The target is mannose-6-phosphate isomerase type II C-terminal domain-containing protein.

Target sequence: MTKEVKIEKDLSRPWGGFVKFIENKPCTVKILQIKKGESLSLQSHKLREEFWYVVSGKIRVTIGKSLKSLKKKILKEGQFISVPKNFLHRIEAVENSKILEISIGRFKENDEIRYEDKYGRK

Starting nanobody binder, numbered sequentially: EVQLVESGGGVVQPGRSLRLSCAASGFTPVDSVDHWVRQAPGKGLEWIGLINKEGTTKYNPSLKSLVTISRDDSTNTLYLQMNSLRAEDTAIYYCARLTLDLEDENVYTLSRSWGKGTLVTVSS

Modelled complex:
């Protein structure tokens, strides 16, 4: 059973509104620039959860709790996805893409697990 | 993918009332807030008010006695009722919609749509 990730938001401001990804916690924030046709490794992290927001372009996200339950989802500009701790995840760029990556939790080099794709993709 | 189209603008005499409409095409999102905003000639944007998904409204305090925002969910249409119009109410009036949707497990869409505006001229 997949647990829903709670997104804090307030859309009722005179100037508009906001979505809050993190407040008062250790985090790492990056802009990923991924060329069309390239992809990142399938990986998981024990200590971090992540949000990926598509700033521009289009990506295919592979995500799941195990290798047997992976699903692929297409995201375009203005969409974002939550990646819980221990979920396997990979980004593939369908177009040249810029992605805001927000990694919540403590970064450690040894926390990352990379998986070989059964079908030979890296 | 929501498109917004305002209508009901025109020339109106001071002291009269006018009702503007904002027709939205597409589905009604689960979480959304609709706004009315105006821009007088040579001025910046002025927020008029909002109505949330539950129908709760908030207004710019300086305009509260003059305006009423409502929405007809069956036609997906937002309304702005303006009363006792004055020359300073001459402006282009815009509607806007801000949404956050859960499209699929873990996938969210945050979007904002603006209409093209409708001109209201309050003149003798």
């Amino acid at each position: 059973m997949t647990k829903e990730v709670k997104i804090e938001k307030d859309l009722s401001r005179p100037w508009g509104g906001f979505v809050k990804f993190i407040e008062n916690k250790p985090c790492t924030v990056k802009i990923l620039q991924i060329k069309k046709g390239e992809s990142l490794s399938l990986q998981s992290h024990k200590l971090r959860e992540e949000f990926w927001y598509v700033v521009s372009g289009k990506i295919r996200v592979t995500i799941g709790k195990s290798l047997k339950s992976l699903k692929k989802k297409i995201l375009k500009e203005g969409q974002f996805i939550s990646v819980p701790k221990n979920f396997l995840h990979r980004i593939e760029a369908v177009e040249n893409s810029k992605i805001l990556e927000i990694s919540i939790g403590r970064f450690k080099e040894n926390d990352e697990i990379r998986y070989e794709d059964k079908y030979g993709r890296k | 993918e929501v498109q917004l189209v305002e209508s009901g603008g025109g020339v109106v005499q001071p002291g009269r009332s006018l009702r503007l409409s904002c027709a939205a095409s597409g589905f009604t999102p689960v979480d959304s807030v609709d706004h009315w905003v105006r821009q007088a000639p040579g001025k910046g944007l002025e927020w008029i008010g909002l109505i949330n998904k539950e129908g709760t409204t908030k207004y710019n305090p300086s305009l509260k006695s003059l305006v009423t925002i409502s929405r007809d969910d069956s036609t997906n249409t937002l309304y702005l009722q303006m009363n006792s119009l004055r020359a300073e109410d001459t402006a282009i009036y815009y509607c806007a919609r801000l949404t956050l949707d859960l499209e699929d497990e873990n996938v969210y869409t945050l979007s904002r749509s603006w209409g093209k505006g409708t001109l209201v001229t309050v003149s003798s």

All structures and binding outcomes described here are computed predictions rather than measurements.

## Mutant 1

With leucine in place of Val33 in the binder's CDR1 and lysine in place of Leu98 in CDR3, predicted affinity is far lower. Both original residues rest against target Leu11, so extra bulk or a charge may disrupt a nonpolar patch. The mutant cannot be placed reliably on the target, and the starting design remains the parent sequence.

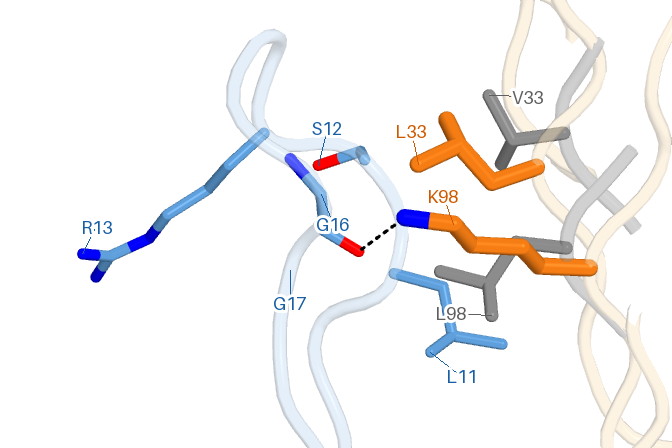
Binder edits Leu33 and Lys98 with target Leu11, Ser12 and Gly16; old side chains are gray, new ones orange and target residues blue. Here and below, any dashes link polar atoms that lie close in one sampled model; the text counts only contacts that most of the models share.

## Mutant 2

Leucine in place of Glu103 in CDR3 makes the modelled interaction stronger. Glutamate only grazes target Gln79, whereas leucine packs against it, probably burying more surface. Binder Thr109 switches its hydrogen bond from Gln79 to the target's Gly78 backbone, and binder Leu100 gains contact with target Ile7. The edit is carried forward.

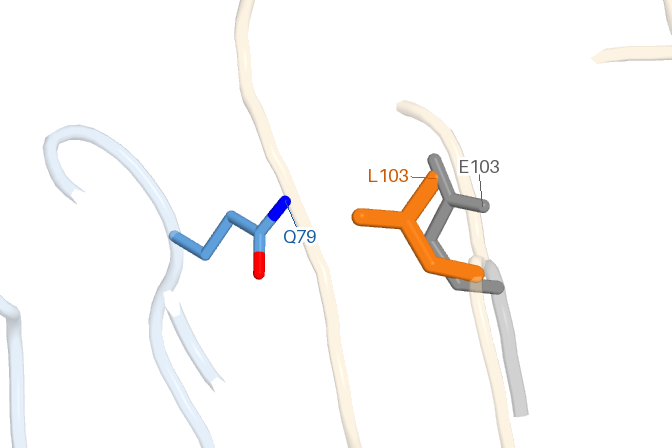
Leucine in place of binder Glu103, with target Gln79.

## Mutant 3

Phenylalanine in place of Asp31, arginine in place of Lys58 and tryptophan in place of Thr99, one per CDR, give much lower predicted affinity. In the parent sequence, Asp31 lies against target Lys9 and Leu11, and Lys58 hydrogen-bonds to the target's Ser12 backbone. Removing an acid beside Lys9 may be costly, but no dependable structure is available to show this.

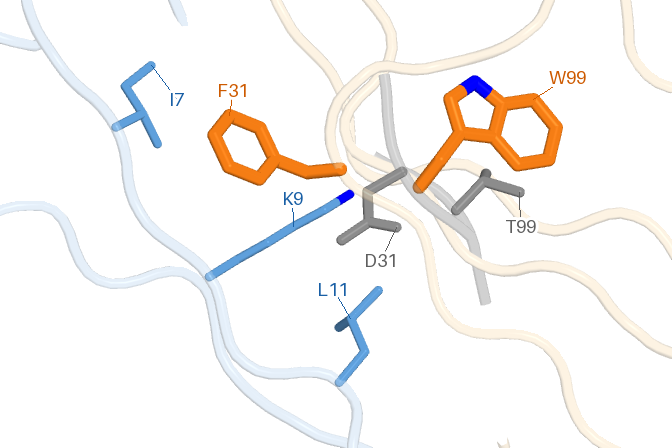
Binder edits Phe31 and Trp99 with target Ile7, Lys9 and Leu11.

## Mutant 4

When CDR3 carries serine in place of Asn106 and isoleucine in place of Tyr108, the modelled interaction gets far weaker. The original residues pair backbone to backbone with target strand residues Ser82 and Phe80, respectively. The new arrangement is uncertain, but losing the tyrosine ring from target Ile7 and Phe80 could undermine that pairing.

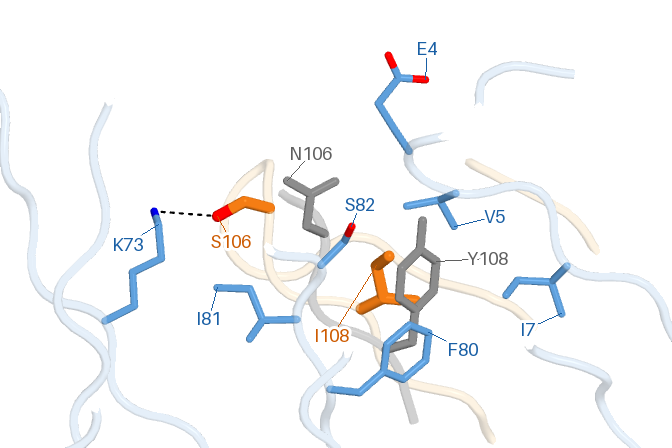
Binder edits Ser106 and Ile108 with target Ile7, Phe80 and Ser82.

## Mutant 5

Serine in place of Asp104 and valine in place of Leu110, both in CDR3, lower predicted affinity. Serine gives up a salt bridge to target Lys73. Valine scarcely reaches target Val19, whereas leucine packs against both Val19 and Leu11. Either loss could be responsible.

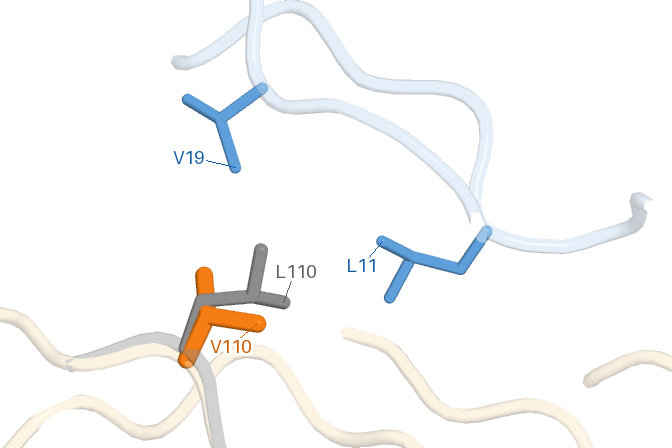
Valine in place of binder Leu110, with target Leu11 and Val19.

## Mutant 6

With arginine in place of Ser32 in CDR1 and asparagine in place of Leu50 in CDR2, the modelled interaction gets weaker. Position 32 stays at the margin of the interface. Asn50 keeps contact with target Ser12 and adds a hydrogen bond to its backbone, which may not repay the cost of stripping water from an amide.

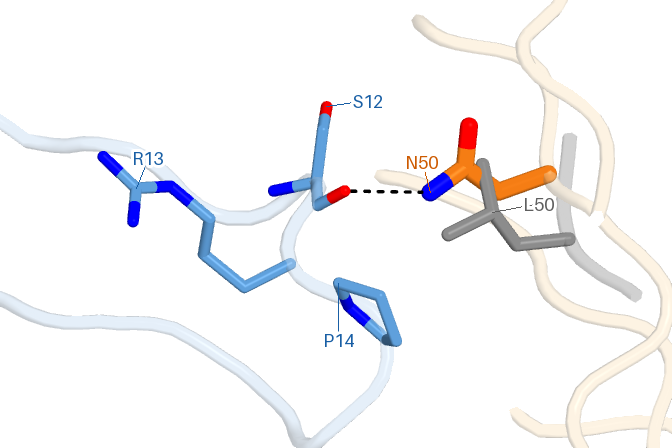
Asparagine in place of binder Leu50, with target Ser12, Arg13 and Pro14.

## Mutant 7

This CDR3 mutant has proline in place of Glu105, tyrosine in place of Asn106 and tryptophan in place of Arg112, and its predicted affinity is higher. Tyr106 retains the backbone pairing with target Ser82 and reaches target Val5, Pro84 and Phe87, while Trp112 settles against target Gly16. The added aromatic packing plausibly outweighs the loss of Glu105's salt bridge to target Lys71. All three edits enter the parent sequence.

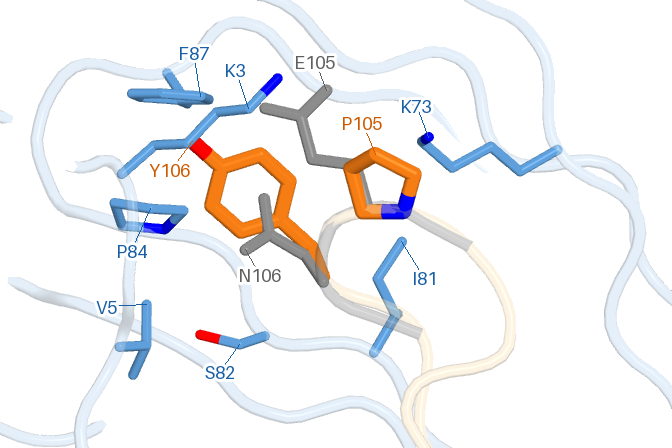
Binder edits Pro105 and Tyr106 with target Val5, Lys73, Pro84 and Phe87.

## Mutant 8

Aspartate in place of Ser32, tyrosine in place of Leu98 and tyrosine in place of Leu103 make the modelled interaction much weaker. The binder's Leu98 normally fits against target Leu11 and Gly16, and its Leu103 against target Gln79. A ring may be too large at either site, although the mutant's placement is too uncertain to tell.

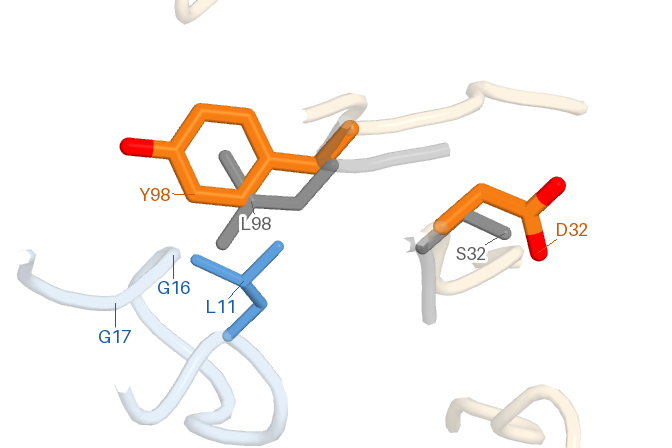
Binder edits Asp32 and Tyr98 with target Leu11, Gly16 and Gly17.

## Mutant 9

With serine in place of Asp101 and aspartate in place of Pro105 in CDR3, the modelled interaction gets stronger. Position 101 makes no lasting contact before or after. Where proline offers only a backbone hydrogen bond to target Lys73, Asp105 forms a salt bridge with it and also hydrogen-bonds to the target's Lys3 backbone. Binder Leu102 gains contact with target Thr2 and Glu4, suggesting a better grip on the target's N-terminal segment. Both edits are kept.

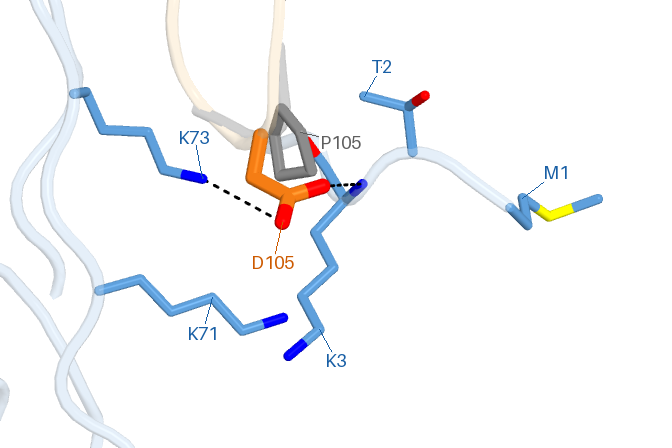
Aspartate in place of binder Pro105, with target Lys3 and Lys73.

## Mutant 10

Asparagine in place of Leu50, combined with glutamate in place of Asp105, lowers predicted affinity. Binder Asn50 trades packing against target Ser12 for a hydrogen bond. Binder Glu105 forms salt bridges with target Lys71 and Lys73 but lets go of Lys3, and other N-terminal contacts disappear too. Side-chain length may therefore matter here as well as charge.

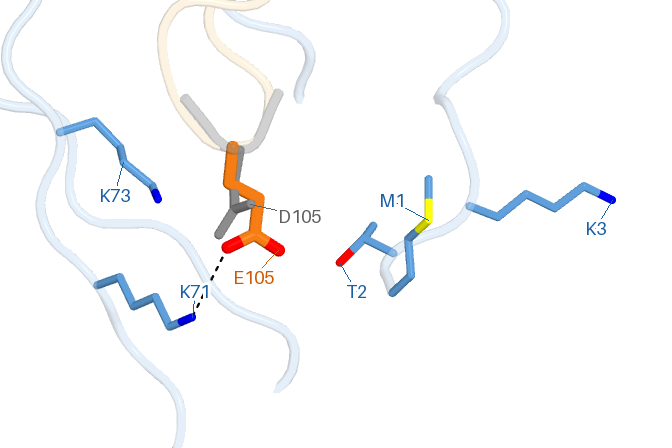
Glutamate in place of binder Asp105, with target Lys3, Lys71 and Lys73.

## Mutant 11

The binder takes asparagine in place of Leu50, phenylalanine in place of Tyr106 and serine in place of Thr109, and the modelled interaction gets weaker. Phe106 keeps nonpolar contacts but loses the backbone pairing with target Lys3. Ser109 loses threonine's hydrogen bond to target Gly78 and its packing against Gln79, while Asn50 again exchanges packing for a hydrogen bond. Any of these could contribute.

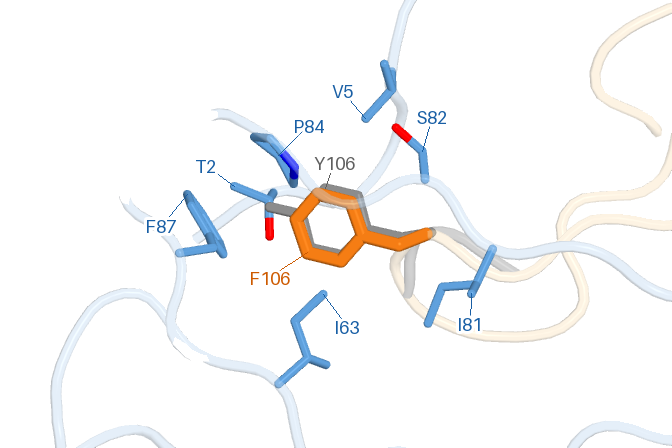
Phenylalanine in place of binder Tyr106, with target Val5, Ile81 and Phe87.

## Mutant 12

With serine in place of Leu110 as the only edit, predicted affinity is lower. This CDR3 leucine covers target Leu11, Phe18 and Val19, whereas serine merely brushes Val19 and Gly78. Binder Leu100 also loses contact with Val19. This hydrophobic patch appears to need a nonpolar side chain of sufficient reach, consistent with the valine in mutant 5.

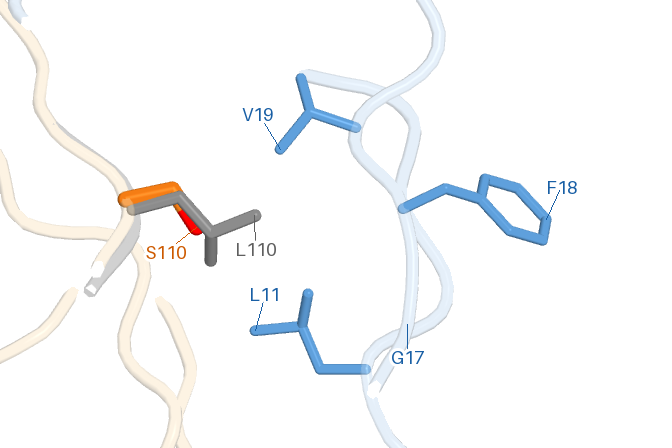
Serine in place of binder Leu110, with target Leu11, Phe18 and Val19.

## Mutant 13

Leucine in place of Val30, glutamate in place of Ser32 and aspartate in place of Leu50 weaken the modelled interaction. The two CDR1 positions hardly engage the target in either form. Binder Asp50 adds a hydrogen bond to target Ser12, but partly burying its charge may cost more than the bond returns.

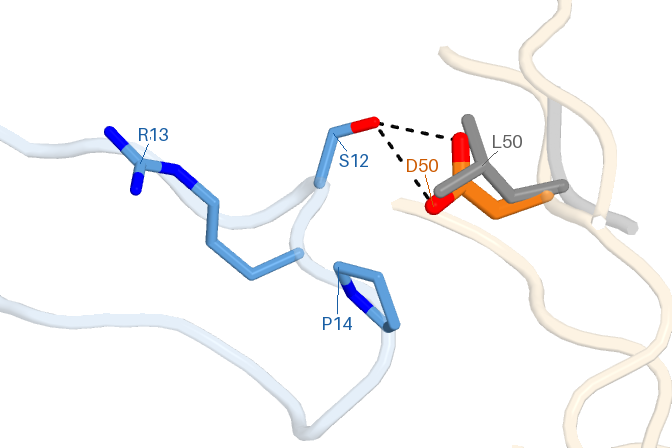
Aspartate in place of binder Leu50, with target Ser12, Arg13 and Pro14.

## Mutant 14

Arginine in place of Tyr108 in CDR3 gives far lower predicted affinity. Arginine still meets target Ile7 and Phe80 and adds a hydrogen bond to Ser82, but loses tyrosine's contact with target Glu4 and its hydrogen bond to the Val5 backbone. Binder Leu100 and Leu102 also lose packing. The rigid ring and its hydroxyl seem to help hold the target's N-terminal segment against CDR3.

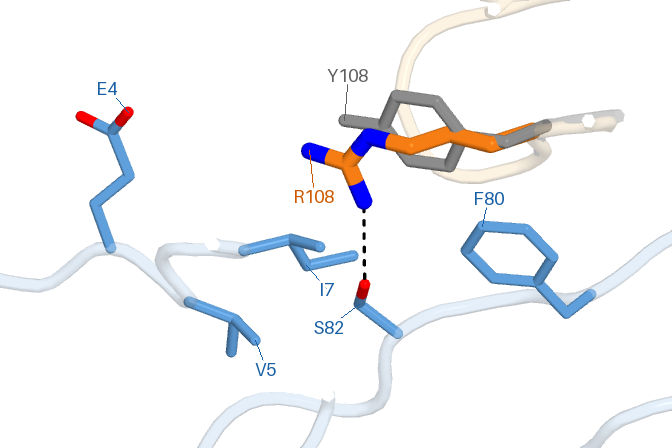
Arginine in place of binder Tyr108, with target Val5, Ile7 and Phe80.

## Mutant 15

With asparagine in place of Leu102 and threonine in place of Val107 in CDR3, the modelled interaction gets much weaker. Asn102 loses leucine's contacts with target Thr2 and Glu4. Of valine's target partners, Lys73, Leu75 and Ile81, threonine keeps only Leu75. Both edits roughly preserve size, which points to added polarity as the problem.

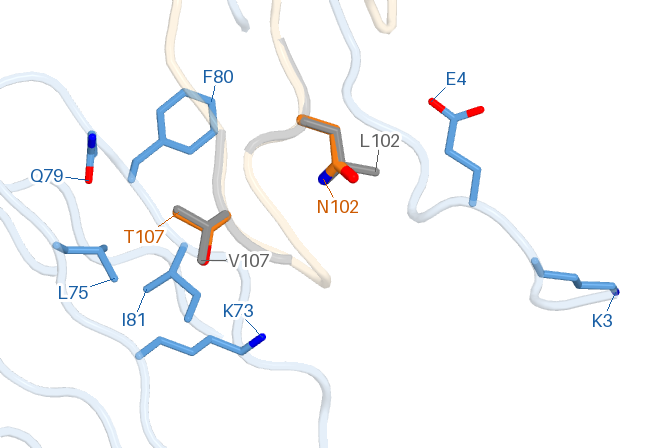
Binder edits Asn102 and Thr107 with target Glu4, Leu75 and Ile81.

## Mutant 16

Histidine in place of Asn52, tyrosine in place of Leu102 and isoleucine in place of Val107 leave predicted affinity far lower. In the binder, position 52 stays peripheral and Ile107 keeps valine's partners, but Tyr102 finds no stable contact. Binder Asp105 and Tyr106 also lose their hydrogen bonds to target Lys3, so the added bulk may displace the target's N-terminal segment.

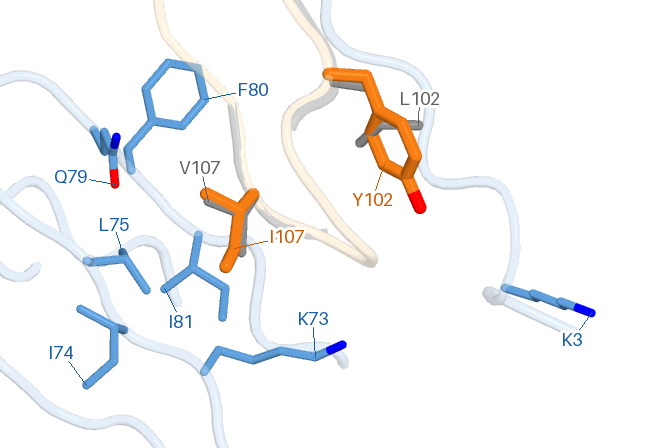
Binder edits Tyr102 and Ile107 with target Lys3, Leu75 and Ile81.

## Mutant 17

When CDR3 has histidine in place of Asp105 and arginine in place of Val107, the modelled interaction gets far weaker. His105 loses the links to target Lys3 and Lys73. Arg107 hydrogen-bonds to the target's Ile74 backbone but leaves Ile81. Removing an acid and adding a positive charge beside target lysines is probably unfavorable.

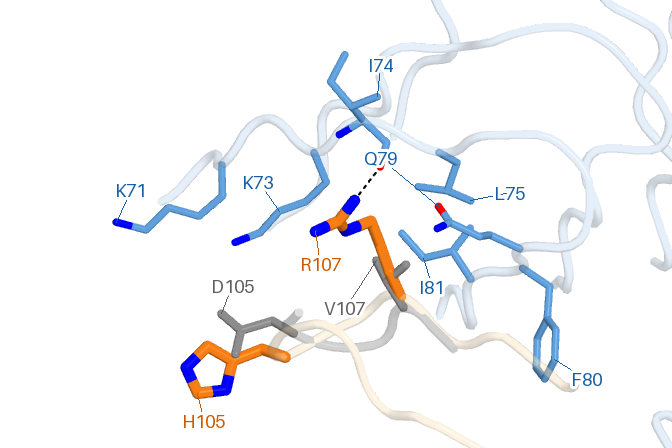
Binder edits His105 and Arg107 with target Lys73, Ile74 and Ile81.

## What the predictions favor

Mutant 9 is the best design, with far higher predicted affinity than the start. It carries Ser101, Leu103, Asp105, Tyr106 and Trp112.

Its sequence: EVQLVESGGGVVQPGRSLRLSCAASGFTPVDSVDHWVRQAPGKGLEWIGLINKEGTTKYNPSLKSLVTISRDDSTNTLYLQMNSLRAEDTAIYYCARLTLSLLDDYVYTLSWSWGKGTLVTVSS

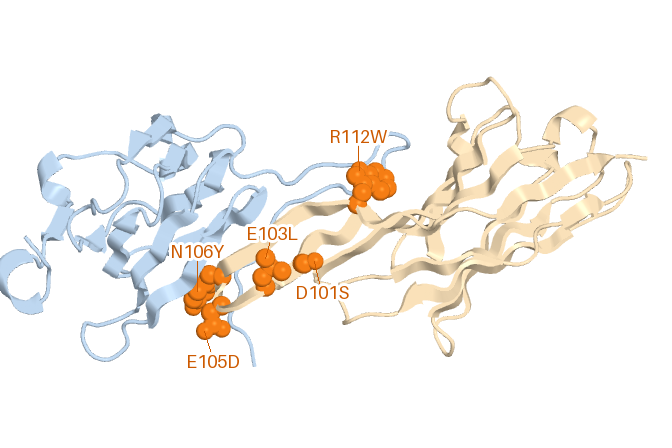
The final complex, with the target pale blue, the binder pale orange and side chains that differ from the start as orange spheres.

The predictions favor a CDR3 that pairs with the target strand at Phe80 and Ser82 while holding the target's N-terminal segment. Single edits give the clearest support to three binder residues: Tyr108 against target Ile7 and Phe80, Leu110 over target Leu11, Phe18 and Val19, and Leu103 against target Gln79.

Combined edits suggest, less firmly, tyrosine at binder position 106 and short acidic side chains at 104 and 105, beside target Lys73. They also favor aliphatic residues, with valine at binder positions 33 and 107 and leucine at 50, 98 and 102.

The predictions disfavor polarity, charge or extra bulk at those aliphatic sites, as well as shortening binder Leu110 or removing the ring of Tyr108. Mutants that gain a hydrogen bond or salt bridge while losing their hold on the target's N-terminal segment have lower predicted affinity.